The target is a DUF6265 domain-containing protein, and the sequence used here may be just one domain of it.

Target sequence: MEKKRWFNSSLVLLLLSLSYSLPAYSQARAADAYMLNKLNGTWVMSTRRSTIIETWTQQNDSTWTGKTWRVVKNDSTLQQSVMLVKRGEELFFIPEYEGDPGHPARLKLRVLKPIGFVAEDLANDFPKKITYRFKDDRHLDARVEGARDGTIQEYIFNYQKQ

The site spans several strands and adjoining loops, mixing aromatic side chains with arginines. The binder is an 83-residue minibinder that initially meets it mainly through helix 2.

Starting binder: MDIDELVERLLAAVKSGKREAESEVGGVRVRLRDNGDGFISITIARANDPNEKTARVPRKDFTTQTVDLALNALDRFLAAQRQ

Co-folded model of the target and the binder:
């Protein structure tokens, strides 16, 4: 039986501005939270079976709320709600999944730059790491990854801004 | 018939006890395989191209939505082959 492992060096090379993050350079500073305002608005990805819509709204200086919807024909289903919060000197990505309210994940932002952010909770199997990369003002890639039974699993959302 | 409908038919065959099912629609080959290792593999390629791409979906998280996301990634591979 063969396990598929994640390849840090390959991912790091593709996200060069994020890949050189040494501990001193990789911190997500609370003072940089304003960079999260690039999320605000509506992001759309068309798939074979649906339209995936992720909306972000800044609630105040310390809080952004994200919602991800799956749309099939005229039916919209909420998939995930996220609180992205500044608390003291730290930033957290806190997803809530429909049907699982008693299992909150709390991922700490490790990288926050104009080109995107990375949030992690290395104690989780899945999700372990979430990456948002702004390719430009109208294109956003979101990646959710972790380990399941020792094998790296990932889901990638290629969004365009509405 | 399109690729999405073909995937559903192949999925039904794998769920009925076959380890693997493969077919073709619109010049695209599609294969589903349950190796018993906790994953179901979805493999896609253009019919006359030996280069394949496989997406692996955990059996415990094998849903309409996770299959759709896997197919989206495979569609990007197919688009790149036209270049």
């Amino acid at each position: 039986m063969e396990k598929k492992r994640w390849f840090n060096s390959s991912l790091v090379l593709l996200l060069l501005s994020l890949s050189y993050s040494l501990p001193a350079y990789s911190q997500a500073r609370a003072a940089d939270a304003y960079m999260l305002n690039k999320l605000n608005g509506t992001w759309v990805m068309s798939t074979r079976r649906s339209t995936i819509i992720e909306t972000w709204t800044q609630q105040n200086d310390s809080t952004w709320t994200g919602k991800t919807w799956r749309v099939v024909k005229n039916d919209s289903t909420l998939q995930q709600s996220v609180m992205l919060v500044k608390r003291g000197e730290e930033l957290f990505f806190i997803p809530e999944y429909e049907g699982d309210p008693g299992h909150p994940a709390r991922l700490k932002l490790r990288v926050l730059k104009p080109i995107g952010f990375v949030a992690e909770d290395l104690a989780n199997d899945f999700p372990k790491k979430i990456t948002y990369r702004f390719k430009d003002d109208r294109h956003l890639d979101a990646r959710v990854e972790g380990a399941r039974d020792g094998t790296i699993q990932e889901y990638i959302f290629n969004y365009q801004k509405q | 018939m399109d690729i999405d409908e073909l995937v559903e038919r192949l999925l039904a065959a794998v769920k009925s006890g076959k380890r693997e099912a493969e077919s073709e629609v619109g010049g695209v080959r599609v294969r589903l395989r349950d190796n018993g290792d906790g994953f179901i593999s979805i493999t896609i390629a253009r019919a006359n191209d030996p280069n394949e791409k496989t997406a692996r979906v955990p059996r415990k998280d094998f849903t309409t939505q996770t299959v759709d996301l896997a197919l989206n990634a495979l569609d990007r591979f197919l688009a790149a082959q036209r270049q």

All structures and binding effects described here are computed rather than measured. Each trial makes replacements in the parent, the best binder so far.

## Trial 1: Both helices

Q: Binder D4 forms a salt bridge with target R49, T64 also contacts it, and V7 has no steady partner. What do D4->S, V7->F and T64->V do?

A: Predicted affinity is far lower, with no reliable pose. Losing an acid beside the arginine may contribute.

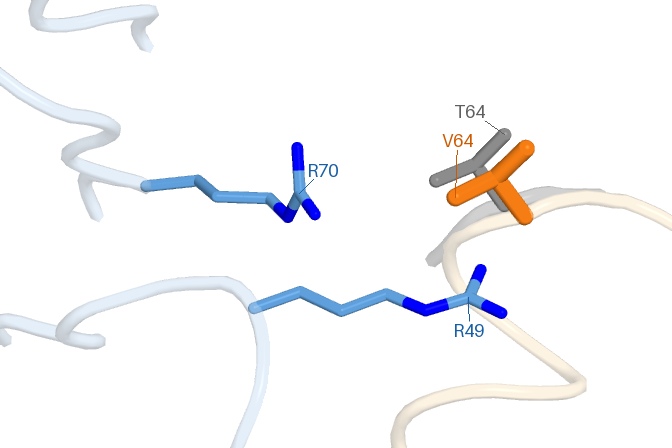
T64->V near target R49 and R70, overlaid on the parent's pose, with the old side chain gray, the new orange and target residues blue. Each close-up shows one of several predicted models, with close polar atoms joined by dashes; the discussion ignores those that don't recur across predictions.

## Trial 2: Two prolines and an acid

Q: Binder loop residue D61 contacts target R148 and Y155, helix residue N72 meets target T47, and R19 has no lasting contact. What follows R19->P, D61->P and N72->D?

A: This variant is predicted to bind far better and becomes the parent. In a different pose, P61 rests against target Y97, H103, F126 and P127, while D72 hydrogen-bonds to target R48's backbone and pairs with R49. Proline's ring plausibly suits the aromatic patch, and aspartate the basic loop.

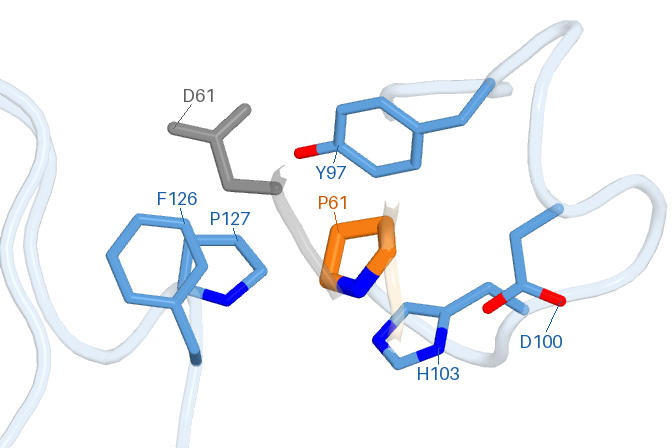
D61->P in the new pose, among target Y97, D100, H103, F126 and P127.

## Trial 3: Two tyrosines and an acid

Q: Binder P58, on strand 4, touches target F126 and Y155; K60 meets target D100; L69 meets target Y155 and F157. How do P58->Y, K60->Y and L69->D fare?

A: Together they are predicted to be harmless, and the parent stays. The binder repositions, with Y58 on target E154, Y60 on target I156 and D69 disengaged. The new packing may offset what is lost.

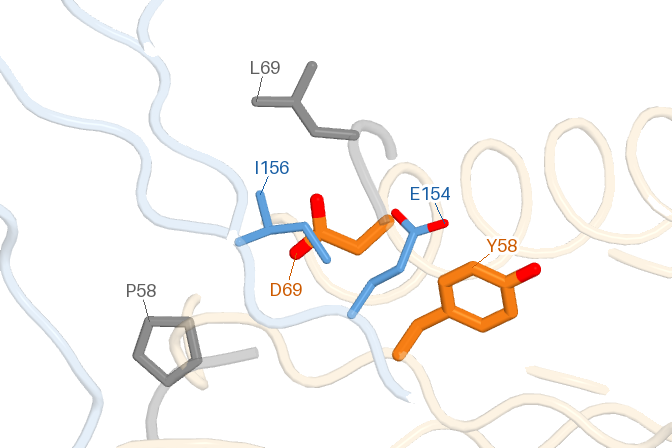
P58->Y and L69->D in the new pose, with target E154 and I156.

## Trial 4: Moving aromatics

Q: Binder F39, on strand 3, lies against target F126, R148 and Q153; F62 grazes target G99 and D100; L71 contacts target R49. What about F39->N, F62->Y and L71->F?

A: The modelled interface deteriorates sharply, leaving no dependable pose. Small, polar asparagine probably cannot replace the ring's packing.

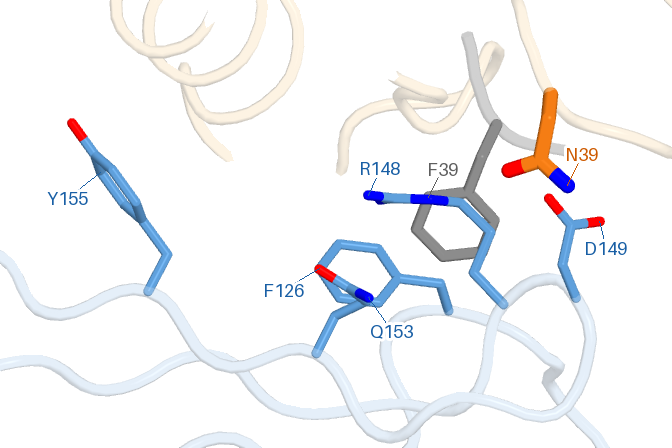
F39->N near target F126, R148 and Q153.

## Trial 5: A ring at 65

Q: Binder Q65, in helix 2, sits against target I52, Q79 and F157. What does Q65->F do?

A: Predicted affinity is lower. F65 reaches target M45 and T47 but leaves Q79. Binder F62 gains contacts while D37, F39 and P61 lose some, suggesting that the bulky ring shifts the fit.

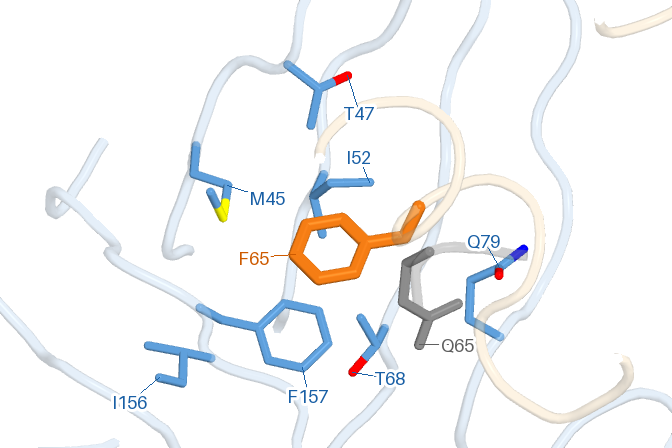
Q65->F among target M45, T47, I52, Q79 and F157.

## Trial 6: The helix acids

Q: Binder D68 bonds with target S50 and R70, D72 with target R48 and R49, and P58 covers target F126 and Y155. What comes of P58->L, D68->H and D72->W?

A: The design is predicted to bind far worse and cannot be placed reliably. Removing both acids likely costs attraction to the arginines.

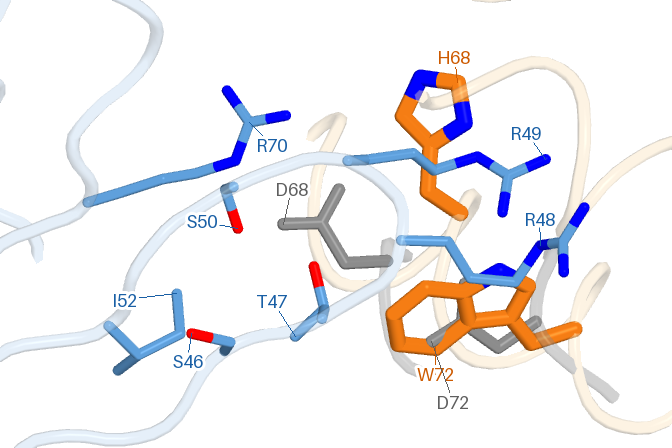
D72->W and D68->H on the parent's pose, near target R48, R49, S50 and R70.

## Trial 7: Loop and helix

Q: Binder K60 touches target D100, P61 the patch around target Y97, and L71 target R49. How do K60->H, P61->G and L71->E fare?

A: The combination is predicted to be very harmful, and no clear pose emerges. Glycine may loosen the loop while giving up proline's packing.

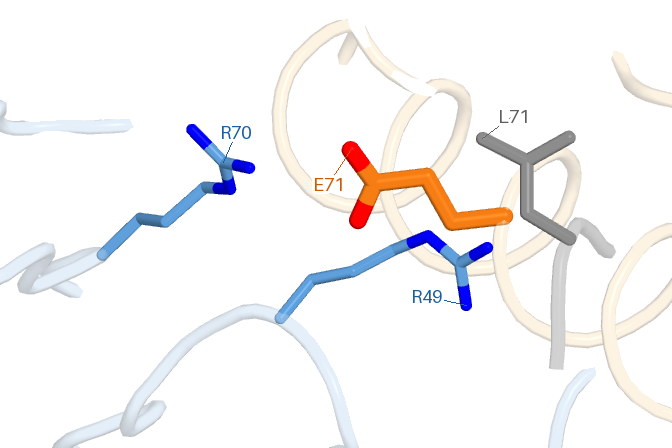
L71->E on the parent's pose, beside target R49 and R70.

## Trial 8: One hydroxyl

Q: Binder loop residue F62 only brushes target G99 and D100. What does F62->Y do alone?

A: Predicted affinity is higher, and Y62 is carried forward. It brushes the same residues, so its contacts do not explain the gain. Trial 4's loss therefore probably comes from its companions.

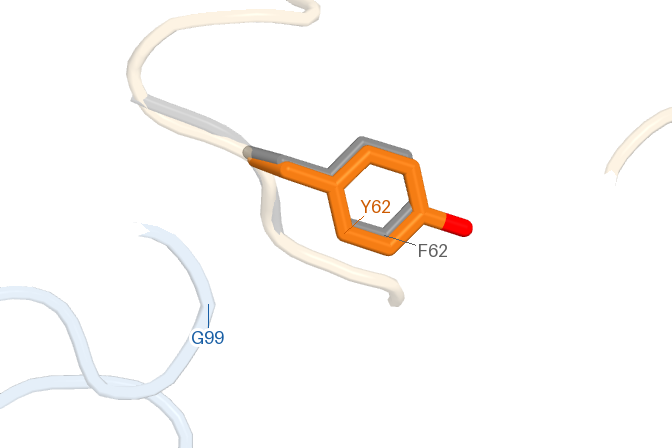
F62->Y near target G99.

## Trial 9: Charge and bulk

Q: Binder loop residue D37 contacts target R148, strand residue V57 skims target Y155, and L69 meets target Y155 and F157. What follows D37->K, V57->Y and L69->F?

A: Predicted affinity is much lower, and the placement is uncertain. Lysine may repel the arginine, or the rings may crowd the interface.

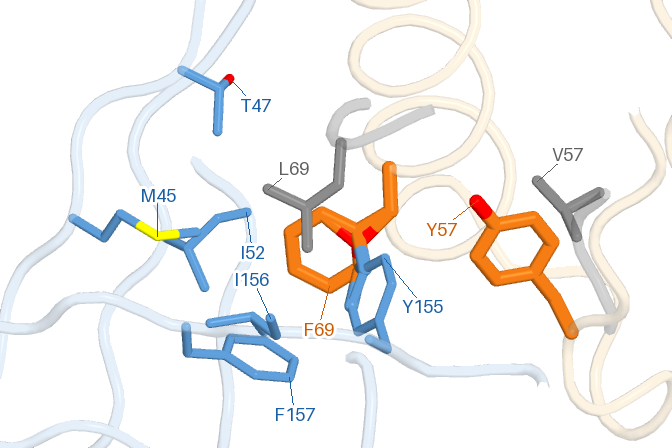
L69->F and V57->Y near target M45, Y155 and F157.

## Trial 10: A shorter amide

Q: Binder Q65 reaches target I52, Q79 and F157. Does Q65->N change anything?

A: It is predicted to be very harmful, leaving no convincing pose. One methylene shorter, asparagine probably offers too little nonpolar surface here.

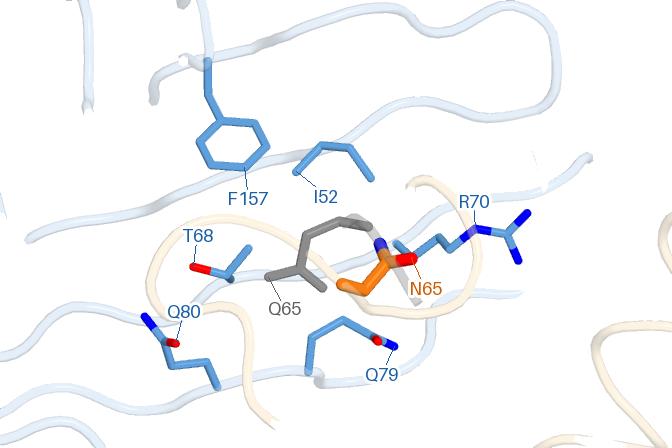
Q65->N beside target I52, Q79 and F157.

## Trial 11: Moving a lysine

Q: Binder K60 lightly touches target D100, H103 and F126; P61 contacts target Y97, H103 and F126; L69 meets target Y155 and F157. What about K60->Y, P61->K and L69->D?

A: The variant is predicted to bind worse. In another pose, Y60 meets target Y97, while K61 and D69 form salt bridges with target E54 and R48, respectively. These apparently do not repay the lost packing.

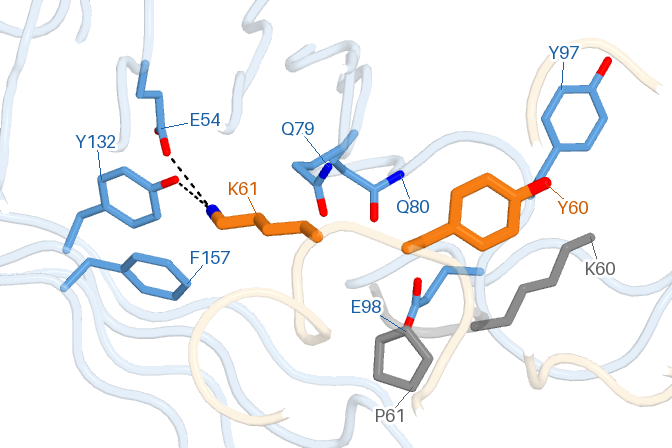
P61->K and K60->Y in the new pose, near target E54, Q79 and Y97.

## Trial 12: Aspartate at 61

Q: Binder P61 leans on target Y97, H103 and F126. What happens when P61->D restores the starting residue?

A: Predicted affinity is far lower, with no settled pose. This lone replacement supports proline's importance, probably because it stiffens the loop and suits aromatic neighbours.

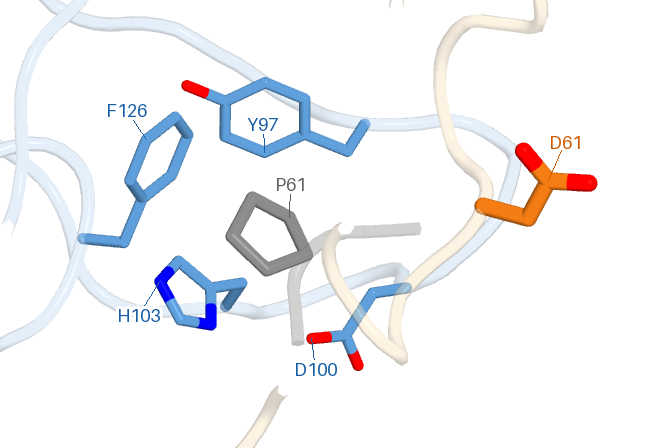
P61->D on the parent's pose, near target Y97, D100, H103 and F126.

## Trial 13: Alanine and two charges

Q: Binder F39 contacts target F126 and Q153, Y62 grazes target G99 and D100, and Q65 meets target I52, Q79 and F157. How do F39->A, Y62->R and Q65->E fare?

A: The modelled interface deteriorates greatly, and no pose is trustworthy. Removing rings and placing charge beside nonpolar surface could both contribute.

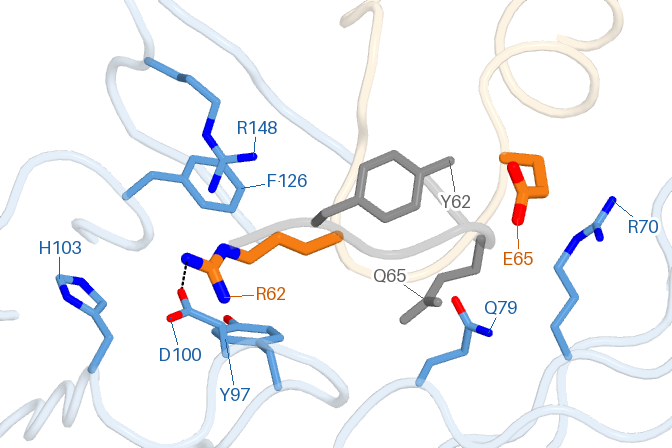
Y62->R and Q65->E near target R70, Q79, Y97 and D100.

## Trial 14: Two rings and an acid

Q: Binder P58, Q65 and L69 together cover a surface including target I52, F126, Y155 and F157. What do P58->Y, Q65->F and L69->D do?

A: This design is predicted to bind far worse, without a reliable pose. F65 may misfit as before, with the other replacements further disturbing the packing.

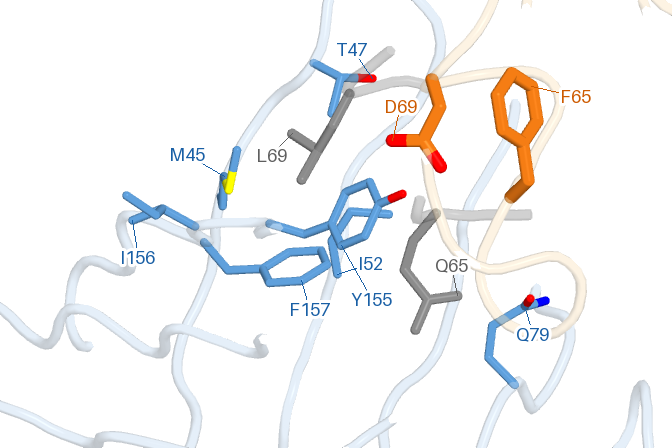
Q65->F and L69->D on the parent's pose, near target I52, Y155 and F157.

## Trial 15: Prolines and threonine

Q: Binder P58 and P61 rest on target aromatics including F126, while T64 touches target R70 and hydrogen-bonds to Q79. What follows P58->F, P61->N and T64->V?

A: Predicted affinity is much lower, and the pose is unresolved. Losing P61 is a likely cause, though valine also lacks threonine's hydroxyl.

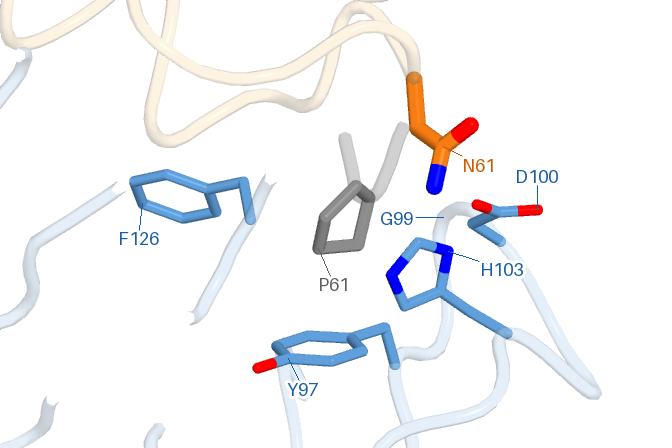
P61->N on the parent's pose, near target Y97, H103 and F126.

## Trial 16: Strand, loop and helix

Q: Binder R56, on strand 4, contacts target Q153 and Y155; K60 skims target D100, H103 and F126; Q65 meets target I52, Q79 and F157. What about R56->E, K60->H and Q65->I?

A: The modelled interface improves, and all three enter the parent. E56 keeps the backbone hydrogen bond to target Y155 and adds a salt bridge with R148. H60 touches target Y97 and hydrogen-bonds to D100, I65 keeps glutamine's partners, and Y62 gains a hydrogen bond to target Q80. Charge matching and compact nonpolar packing may both help, but no replacement is isolated.

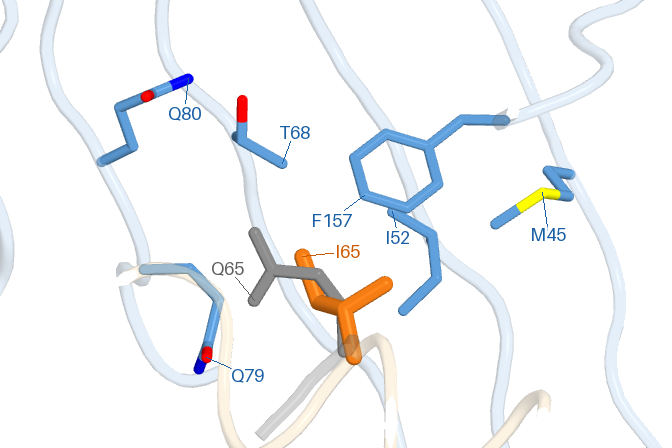
Q65->I among target I52, Q79 and F157.

## Trial 17: Three acids

Q: Binder E8 pairs with target R49, E56 with target R148, and D72 contacts target T47 and R48. How do E8->F, E56->K and D72->I fare?

A: Predicted affinity is about unchanged, so the parent stays. F8 meets target R70, K56 retains the backbone bond to target Y155, and I72 lies against target T47 and R48. These contacts, and a new salt bridge from binder D2 to target R49, may compensate.

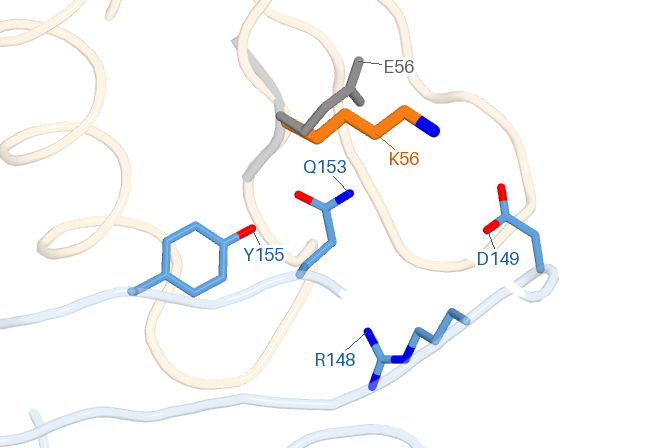
E56->K near target R148, D149, Q153 and Y155.

## What the predictions favor

The best design, from trial 16, is predicted to bind far better than the start. It carries R19->P, R56->E, K60->H, D61->P, F62->Y, Q65->I and N72->D.

Final binder: MDIDELVERLLAAVKSGKPEAESEVGGVRVRLRDNGDGFISITIARANDPNEKTAEVPRHPYTTITVDLALDALDRFLAAQRQ

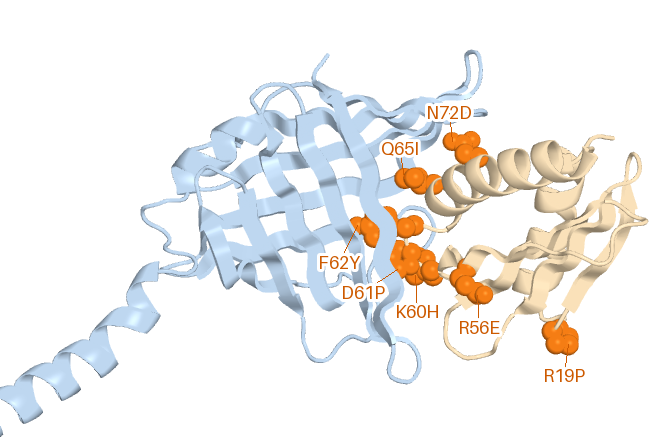
The final complex, with the target pale blue, the binder pale orange and changed side chains as orange spheres.

Single replacements give the clearest guidance: the predictions favor proline over aspartate at binder position 61, against target Y97 and F126, and tyrosine over phenylalanine at 62. At 65, facing target I52 and F157, they favor glutamine over asparagine or phenylalanine, and isoleucine succeeds in combination.

Less directly, they favor keeping binder F39, P58 and L69 on the target's aromatic surface, and acids such as binder D4 and D68 near target R48, R49 and R70. The acids at binder positions 8, 56 and 72 appear replaceable together. Avoid adding charge at 61 or bulk at 65, and do not assume that new contacts mean higher predicted affinity.